Substitutions in a minibinder against an actinomycete recombinase

The target is a resolvase/invertase-type recombinase catalytic domain-containing protein from Actinomycetes.

Target sequence: MRFAFYGRMSTSEFQDARTSRAWQRSVSEELVEGVGEVVVEFFDEGRSRRWSWWERPAASALLAAAESRDREFDAVVVGEYERAFYGDQFRDVVARLNAVDVQVWLPEAGGPVELDSPVHLALMTLLGAQAQREVARARHRVWRR

Starting binder, 72 residues: SPRSLEEELEKLRKFLKYRKRRARFYLYIAKYSPDEEAREEAEENIRTFRAIRRVVVEMVRKLMELLEEENQ

In silico complex, binder last:
């Protein structure tokens, strides 16, 4: 199975080894080990995940490549949910890729995300709320900002 | 079907296993990193894990109850 790795890093994250391009790639390669291999990489540097996939250069190029007649990959893999998605982006992007028979693999799912799975939808909703940081960073009553 | 509920339950268990592995890593960073910013970020990730873990554990409990009802 051929995988496209997608990664992203904000300007403030570029010196953190745990958010590094190499680390995100390594986590993705570990997830797909035994099933396939990463054959292409799309990486957005200095971009907030709040920007749509169509506004991120590498993410938009990935969407175009996935919809190409001579597509060179069968699935997208990311190192973590928050590297690729924010707010409502998850459902729209995954549905668009699934419409052209491209799977989306996340370590939080342990494999491909299934939009018809009630559990996967609930987990991704929960991760979406976490990605808004205010819920994940709440000091009192779980959420601020 | 019981097999379908079991597959959904396994998705929750995989999620918790992955998040627990990440939490162990952040606990190490929070305790031993010489970088204050890294320690603070690790502590935030631990708090986030705990909040999410509570919700997911409740989902596991509910699915196990449904599975028991199907097997009776």

Nothing here is measured in the lab: both the structures and the effect of each substitution are computed predictions.

1. In our computational screen, E8I/R21Y/E41M is predicted to weaken binding greatly. In the starting binder's first helix, Glu8 hydrogen-bonds to target Ser117 and the Val119 backbone, and Arg21 pairs with target Glu30; Glu41, in the second helix, has no steady partner. Isoleucine cannot make those hydrogen bonds, nor tyrosine the salt bridge, but the variant cannot be placed reliably and no single substitution can be blamed.

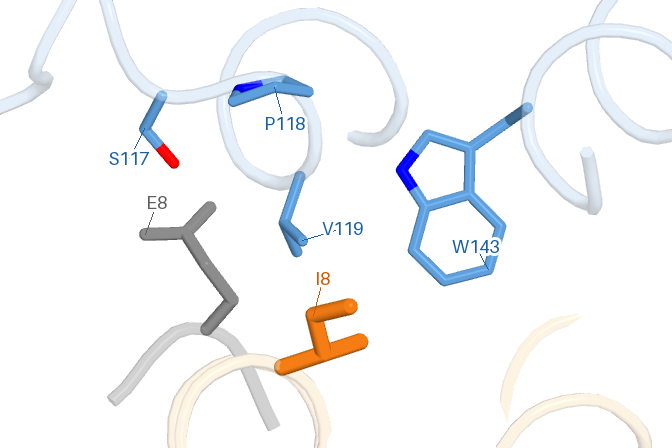
E8I near target Ser117, Pro118 and Val119, with the old side chain gray, the new one orange and target residues blue. Throughout, dashed lines are the polar contacts of just the one model drawn; the text goes by what most predictions agree on, which may be fewer bonds.

2. V55G appears to impair binding in the model. Val55, in the binder's second helix, rests against target Leu126, and glycine gives up that contact. The cost probably comes from lost hydrophobic packing, perhaps together with glycine's reluctance to form a helix.

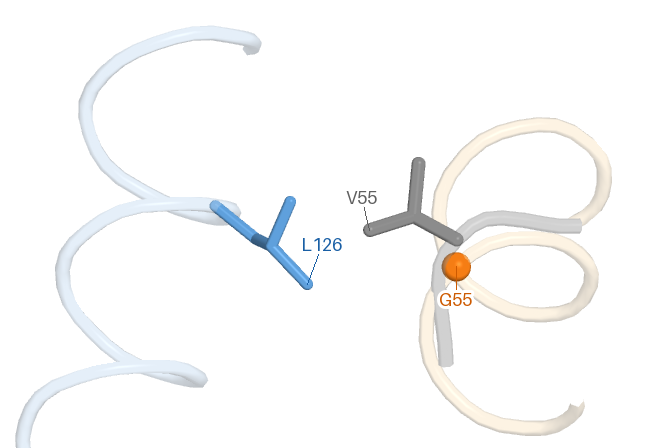
V55G beside target Leu126.

3. Following R22L, the binder is expected to hold the target more tightly. Arg22, in the first helix, forms a salt bridge with target Glu80; leucine still lies against Glu80 and also reaches target Trp23. The pose shifts, bringing binder Tyr18 to target Val27 and the Gly79 backbone, and binder Arg19 to target Glu82. Nonpolar packing and the new seating seem to outweigh the lost charge pair. This becomes the running best.

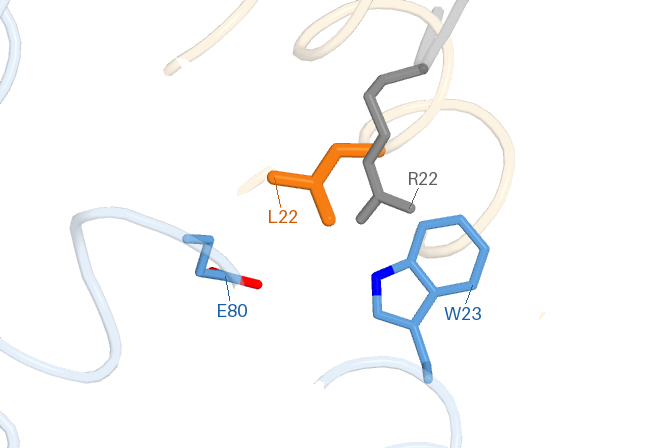
R22L with target Trp23 and Glu80.

4. Here's what E37M does to this binder: it lowers predicted affinity. Glu37, in the second helix, only grazes target Ser10 and Thr11, and methionine only grazes target Arg145. The pose moves, however, and the newly gained contacts with target Val27 and Glu82 disappear, which may matter more than anything local.

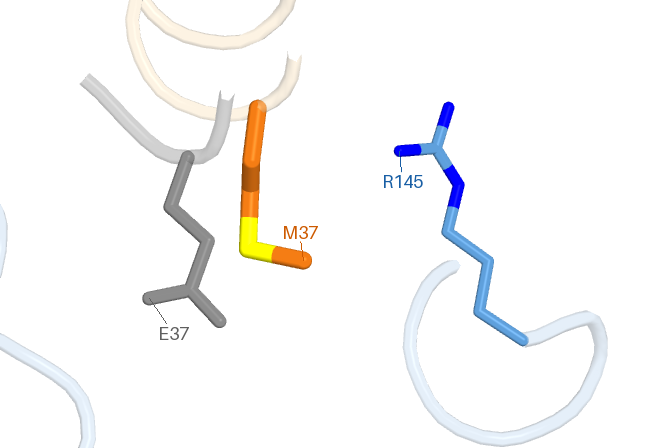
E37M near target Arg145, with the old binder laid onto the new pose.

5. With L22F, the binder's modelled affinity holds about steady. The ring keeps target Trp23 and Glu80 and extends to Val27, Pro107 and Glu108, but binder Tyr18 loses its hold on Val27, Gly79 and Glu108. The two aromatics seem to compete for one surface. Leu22 stays.

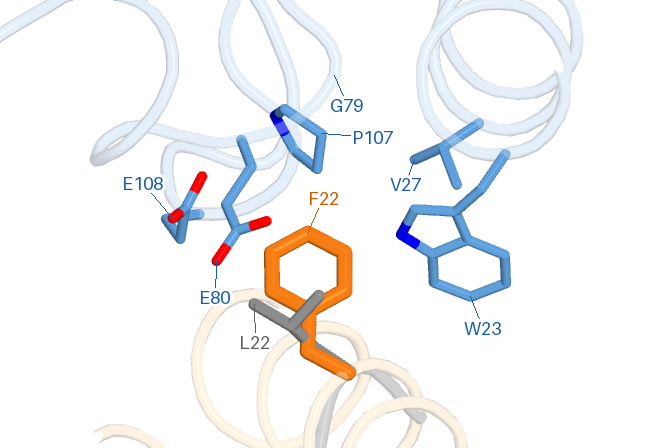
L22F among target Trp23, Val27, Glu80, Pro107 and Glu108.

6. Our screen predicts that F15L weakens binding. Phe15, in the first helix, spans target Glu108, Leu123 and Leu127, whereas leucine reaches only the first two. Binder Glu8 also loses its hydrogen bond to target Val119. This patch probably needs the full reach of the ring.

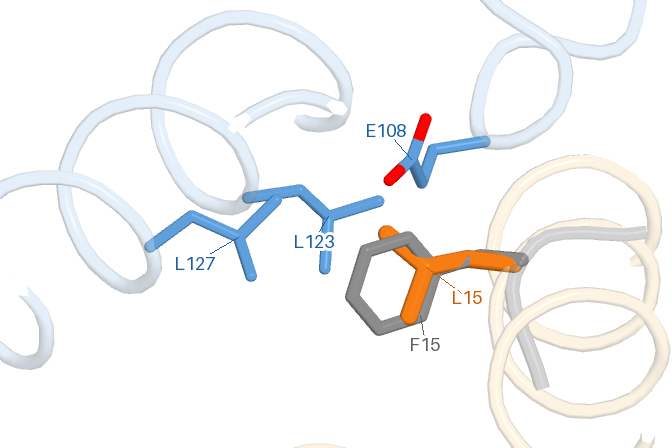
F15L with target Glu108, Leu123 and Leu127.

7. F15Q/Y26L/R47D appears to impair predicted binding severely. The binder trades the Phe15 ring for a polar amide, loses the Tyr26 hydroxyl beside its hydrogen-bond partners, target Glu80 and Arg83, and reverses the charge of Arg47, which pairs with target Glu134. Any of these could hurt, and the modelled complex is too uncertain to show new contacts.

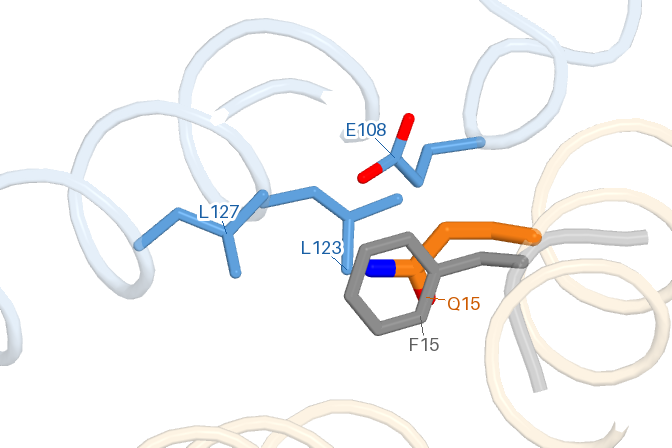
F15Q against target Glu108, Leu123 and Leu127, with the variant laid onto the earlier design's pose.

8. Following R21V/P34I/I52A, the binder is expected to bind far less tightly. Valine loses Arg21's contacts with target Trp23 and Glu30. In the second helix, Ile52 covers target Leu126 and Leu127, while alanine hardly reaches Leu126. The binder's loop gains a contact between Ile34 and target Gln15, which apparently cannot offset losses on both helices.

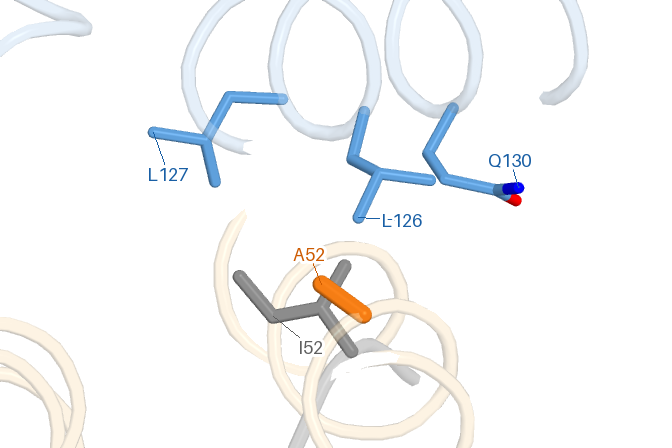
I52A with target Leu126, Leu127 and Gln130.

9. What L22M/E40D/E41S does is lower the computed affinity. The pose shifts, and Met22 does not settle against target Trp23 and Glu80 as leucine does. Serine also removes the salt bridge that binder Glu41 makes to target Arg83 in the running best, while position 40 has no lasting partner either way. Either loss could be responsible.

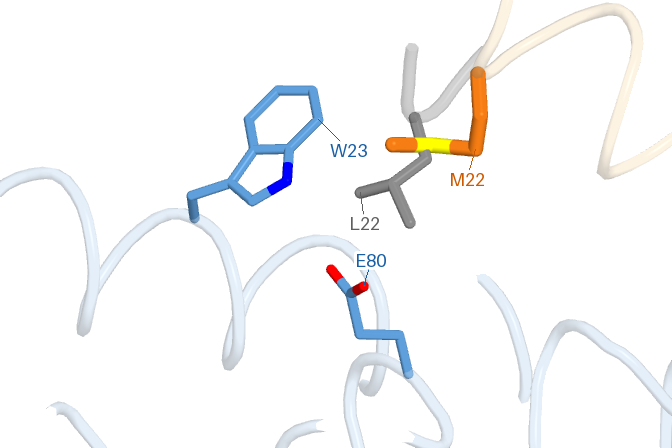
L22M with target Trp23 and Glu80.

10. When the binder is modified by F25W, its predicted affinity falls. Phe25, in the first helix, touches target Thr19 and Trp23; tryptophan keeps only Trp23, and binder Val56 parts from target Leu123. The bulkier indole may simply fit less well here.

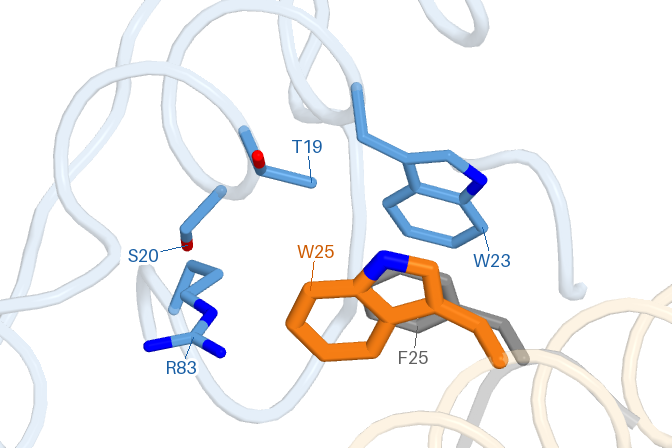
F25W near target Thr19, Ser20, Trp23 and Arg83.

11. In the screen, Y18G is predicted to weaken binding greatly. Tyr18, in the first helix, lies across target Val27, Pro107 and Glu108 and hydrogen-bonds to the Gly79 backbone. Glycine retains only a glancing contact with Pro107, probably leaving a gap in the interface and loosening the helix.

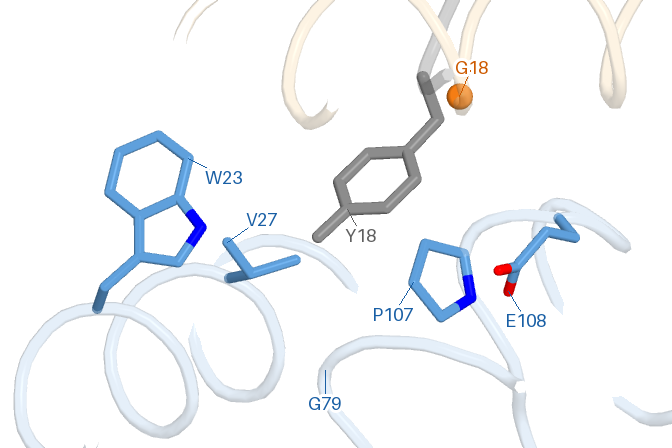
Y18G with target Val27, Gly79, Pro107 and Glu108.

12. Y18F appears to improve binding in the model. Without the hydroxyl, the hydrogen bond to target Gly79 goes, yet the ring keeps target Val27, Pro107 and Glu108 and adds Glu80. Taken with the glycine result, this suggests that the ring is what counts, and that the hydroxyl does not repay the cost of stripping water from it. Phe18 joins Leu22 in the running best.

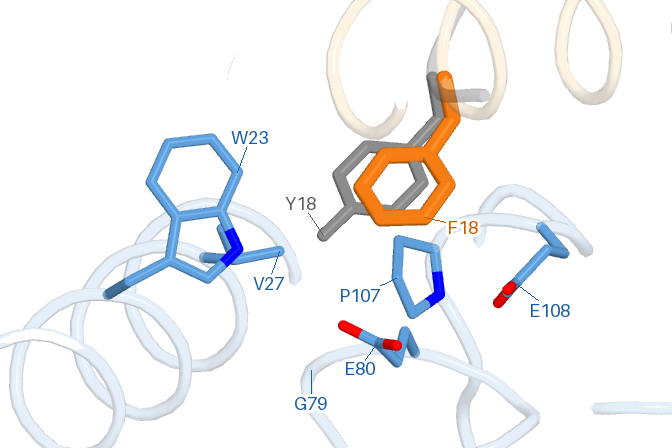
Y18F among target Val27, Gly79, Glu80, Pro107 and Glu108.

13. Following L12F/Y26E/E37D, binding is expected to be less tight. Phe12 meets the same target residues as leucine, Val119 and Leu123. Glu26 loses tyrosine's hydrogen bonds to target Glu80 and Arg83, Asp37 loses one that Glu37 now makes to target Ser10, and the pose shifts. Repulsion between binder Glu26 and target Glu80 is plausible, though this step does not isolate it.

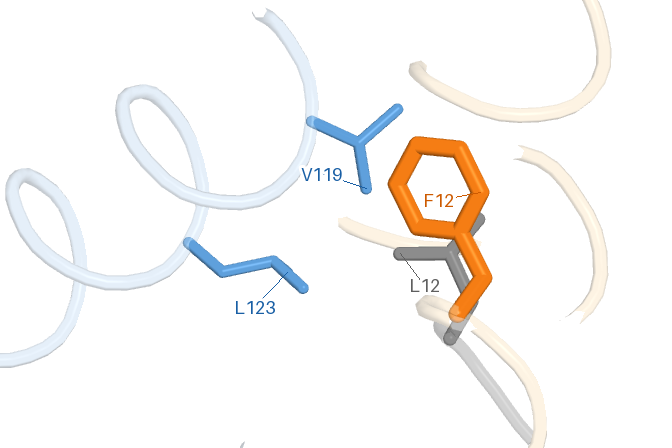
L12F with target Val119 and Leu123.

14. Here's what A38Y/E44Q/A51P does: it raises predicted affinity. All three sit in the second helix. Ala38 merely brushes target Asp16, whereas tyrosine lies along target Ser12, Glu13 and Asp16 and hydrogen-bonds to Glu13. Gln44 gives up a salt bridge to target Arg49 but removes a negative charge beside target Glu134. Pro51, like alanine, skims target Gln130, and proline ordinarily strains a helix. The tyrosine is an attractive explanation, but the credit belongs to the set, and all three carry forward.

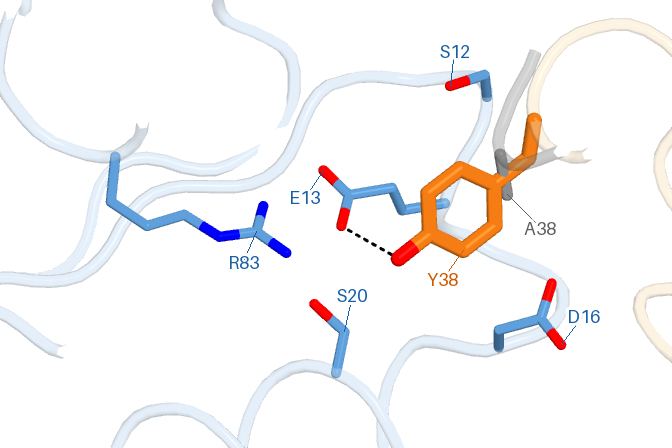
A38Y with target Ser12, Glu13 and Asp16.

15. With F25Y/D35S/N45E, computed affinity holds roughly steady. Tyr25 preserves the ring contact with target Trp23. In the binder's loop, Asp35 touches target Ser12 and hydrogen-bonds to Gln15, while serine bonds to the Ser12 backbone instead. Binder Glu45 brings like charge near target Glu80 and Glu82 with no evident net cost. The running best is unchanged.

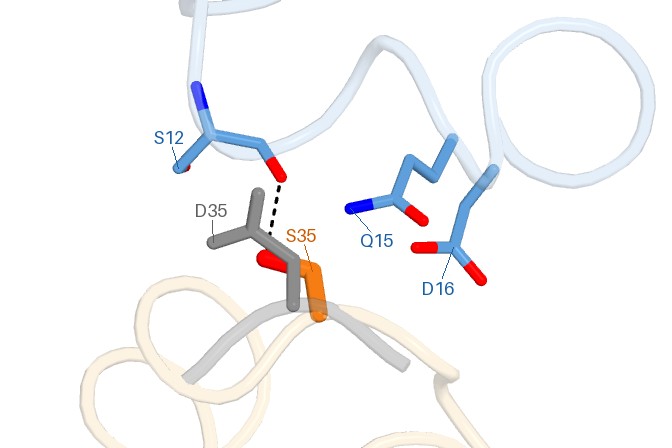
D35S near target Ser12, Gln15 and Asp16.

16. Our screen predicts that R21K/F25Y/N45E leaves binding essentially unchanged. Lys21 reproduces arginine's packing against target Trp23 and its salt bridge to Glu30, suggesting that either long cation serves. Binder Tyr25 again keeps Trp23, and Glu45 again approaches target Glu82. None is carried forward.

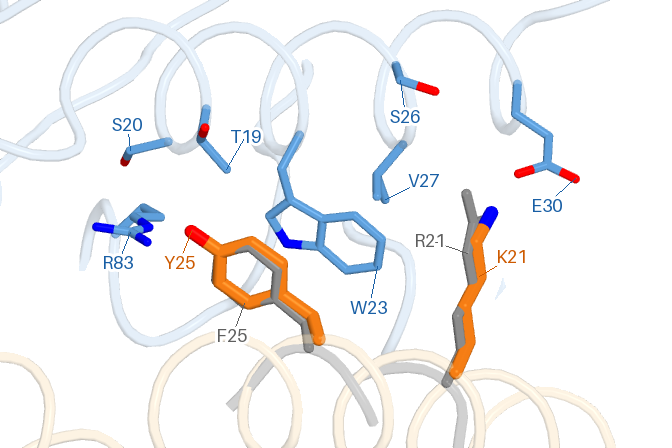
R21K and F25Y with target Thr19, Trp23 and Glu30.

17. E8A/R21F/F25G appears to impair modelled binding. Along the first helix, Ala8 loses the hydrogen bonds to target Ser117 and Val119, Phe21 keeps target Trp23 but cannot pair with Glu30, and Gly25 leaves Trp23 altogether. Binder Arg19 gains salt bridges to target Glu82 and Glu108, apparently too little to compensate.

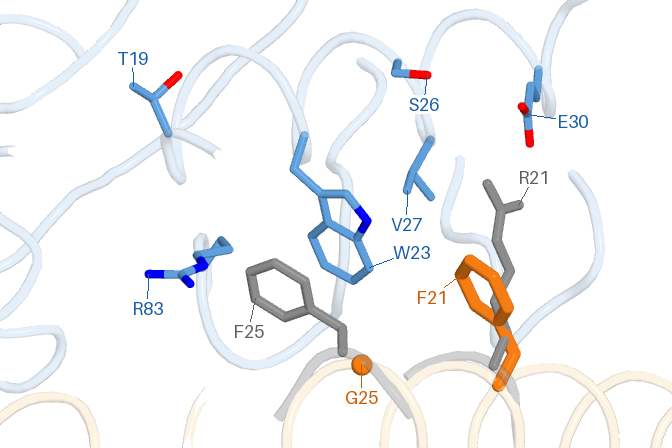
R21F and F25G with target Thr19, Trp23 and Glu30.

18. Following R3H/Y26W/P51F, the binder is expected to bind about as tightly as the running best. Near its N-terminus, histidine trades Arg3's salt bridges to target Glu114 and Asp116 for a hydrogen bond to Asp116. Trp26 loses tyrosine's bond to target Glu80, while Phe51 settles against target Gln130. Gains and losses may cancel, and the set is not kept.

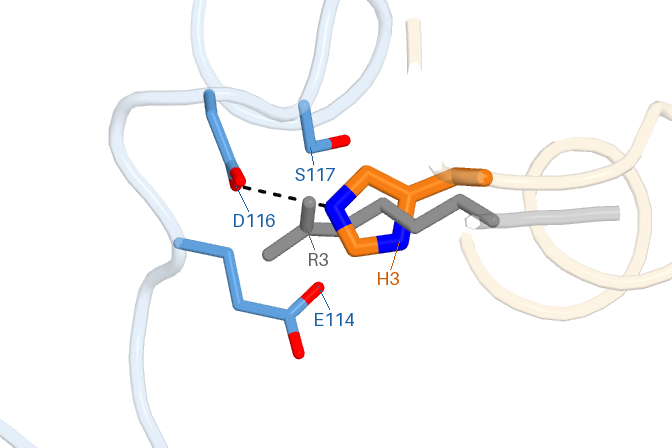
R3H with target Glu114, Asp116 and Ser117.

The overall best comes from step 14 and carries Y18F/R22L/A38Y/E44Q/A51P. It is predicted to bind far better than the starting design, with a confidently modelled interface.

Final sequence: SPRSLEEELEKLRKFLKFRKRLARFYLYIAKYSPDEEYREEAEQNIRTFRPIRRVVVEMVRKLMELLEEENQ

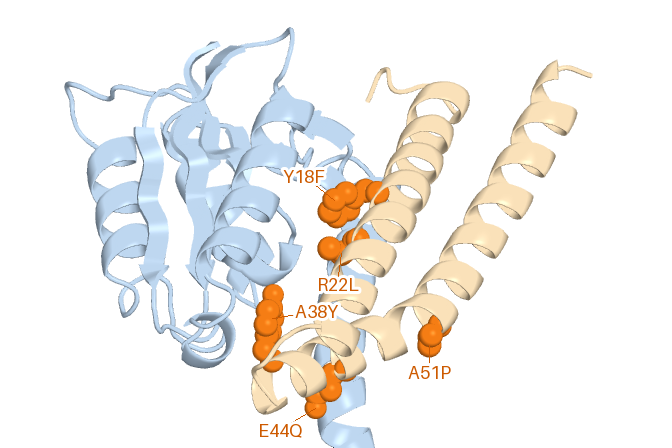
The final complex, with the target pale blue, the binder pale orange and side chains that differ from the start as orange spheres.

Against this target, the predictions favor a nonpolar face on the binder's first helix: Phe15 on target Leu123 and Leu127, phenylalanine over tyrosine at 18 on target Val27 and Pro107, and leucine or phenylalanine at 22 beside target Trp23. Position 25 suits phenylalanine, and apparently tyrosine, better than tryptophan. On the second helix, they favor branched hydrophobic side chains at 55 and probably 52, covering target Leu126.

Around that core, the evidence comes from combined substitutions. It favors binder Glu8 bonding to target Ser117 and Val119, arginine or lysine at 21 facing target Glu30, an aromatic at 26, and Tyr38 reaching target Glu13. The changes to avoid are shrinking the core side chains, putting methionine at 37, and probably removing the positive charge at 21 or adding a negative one at 26.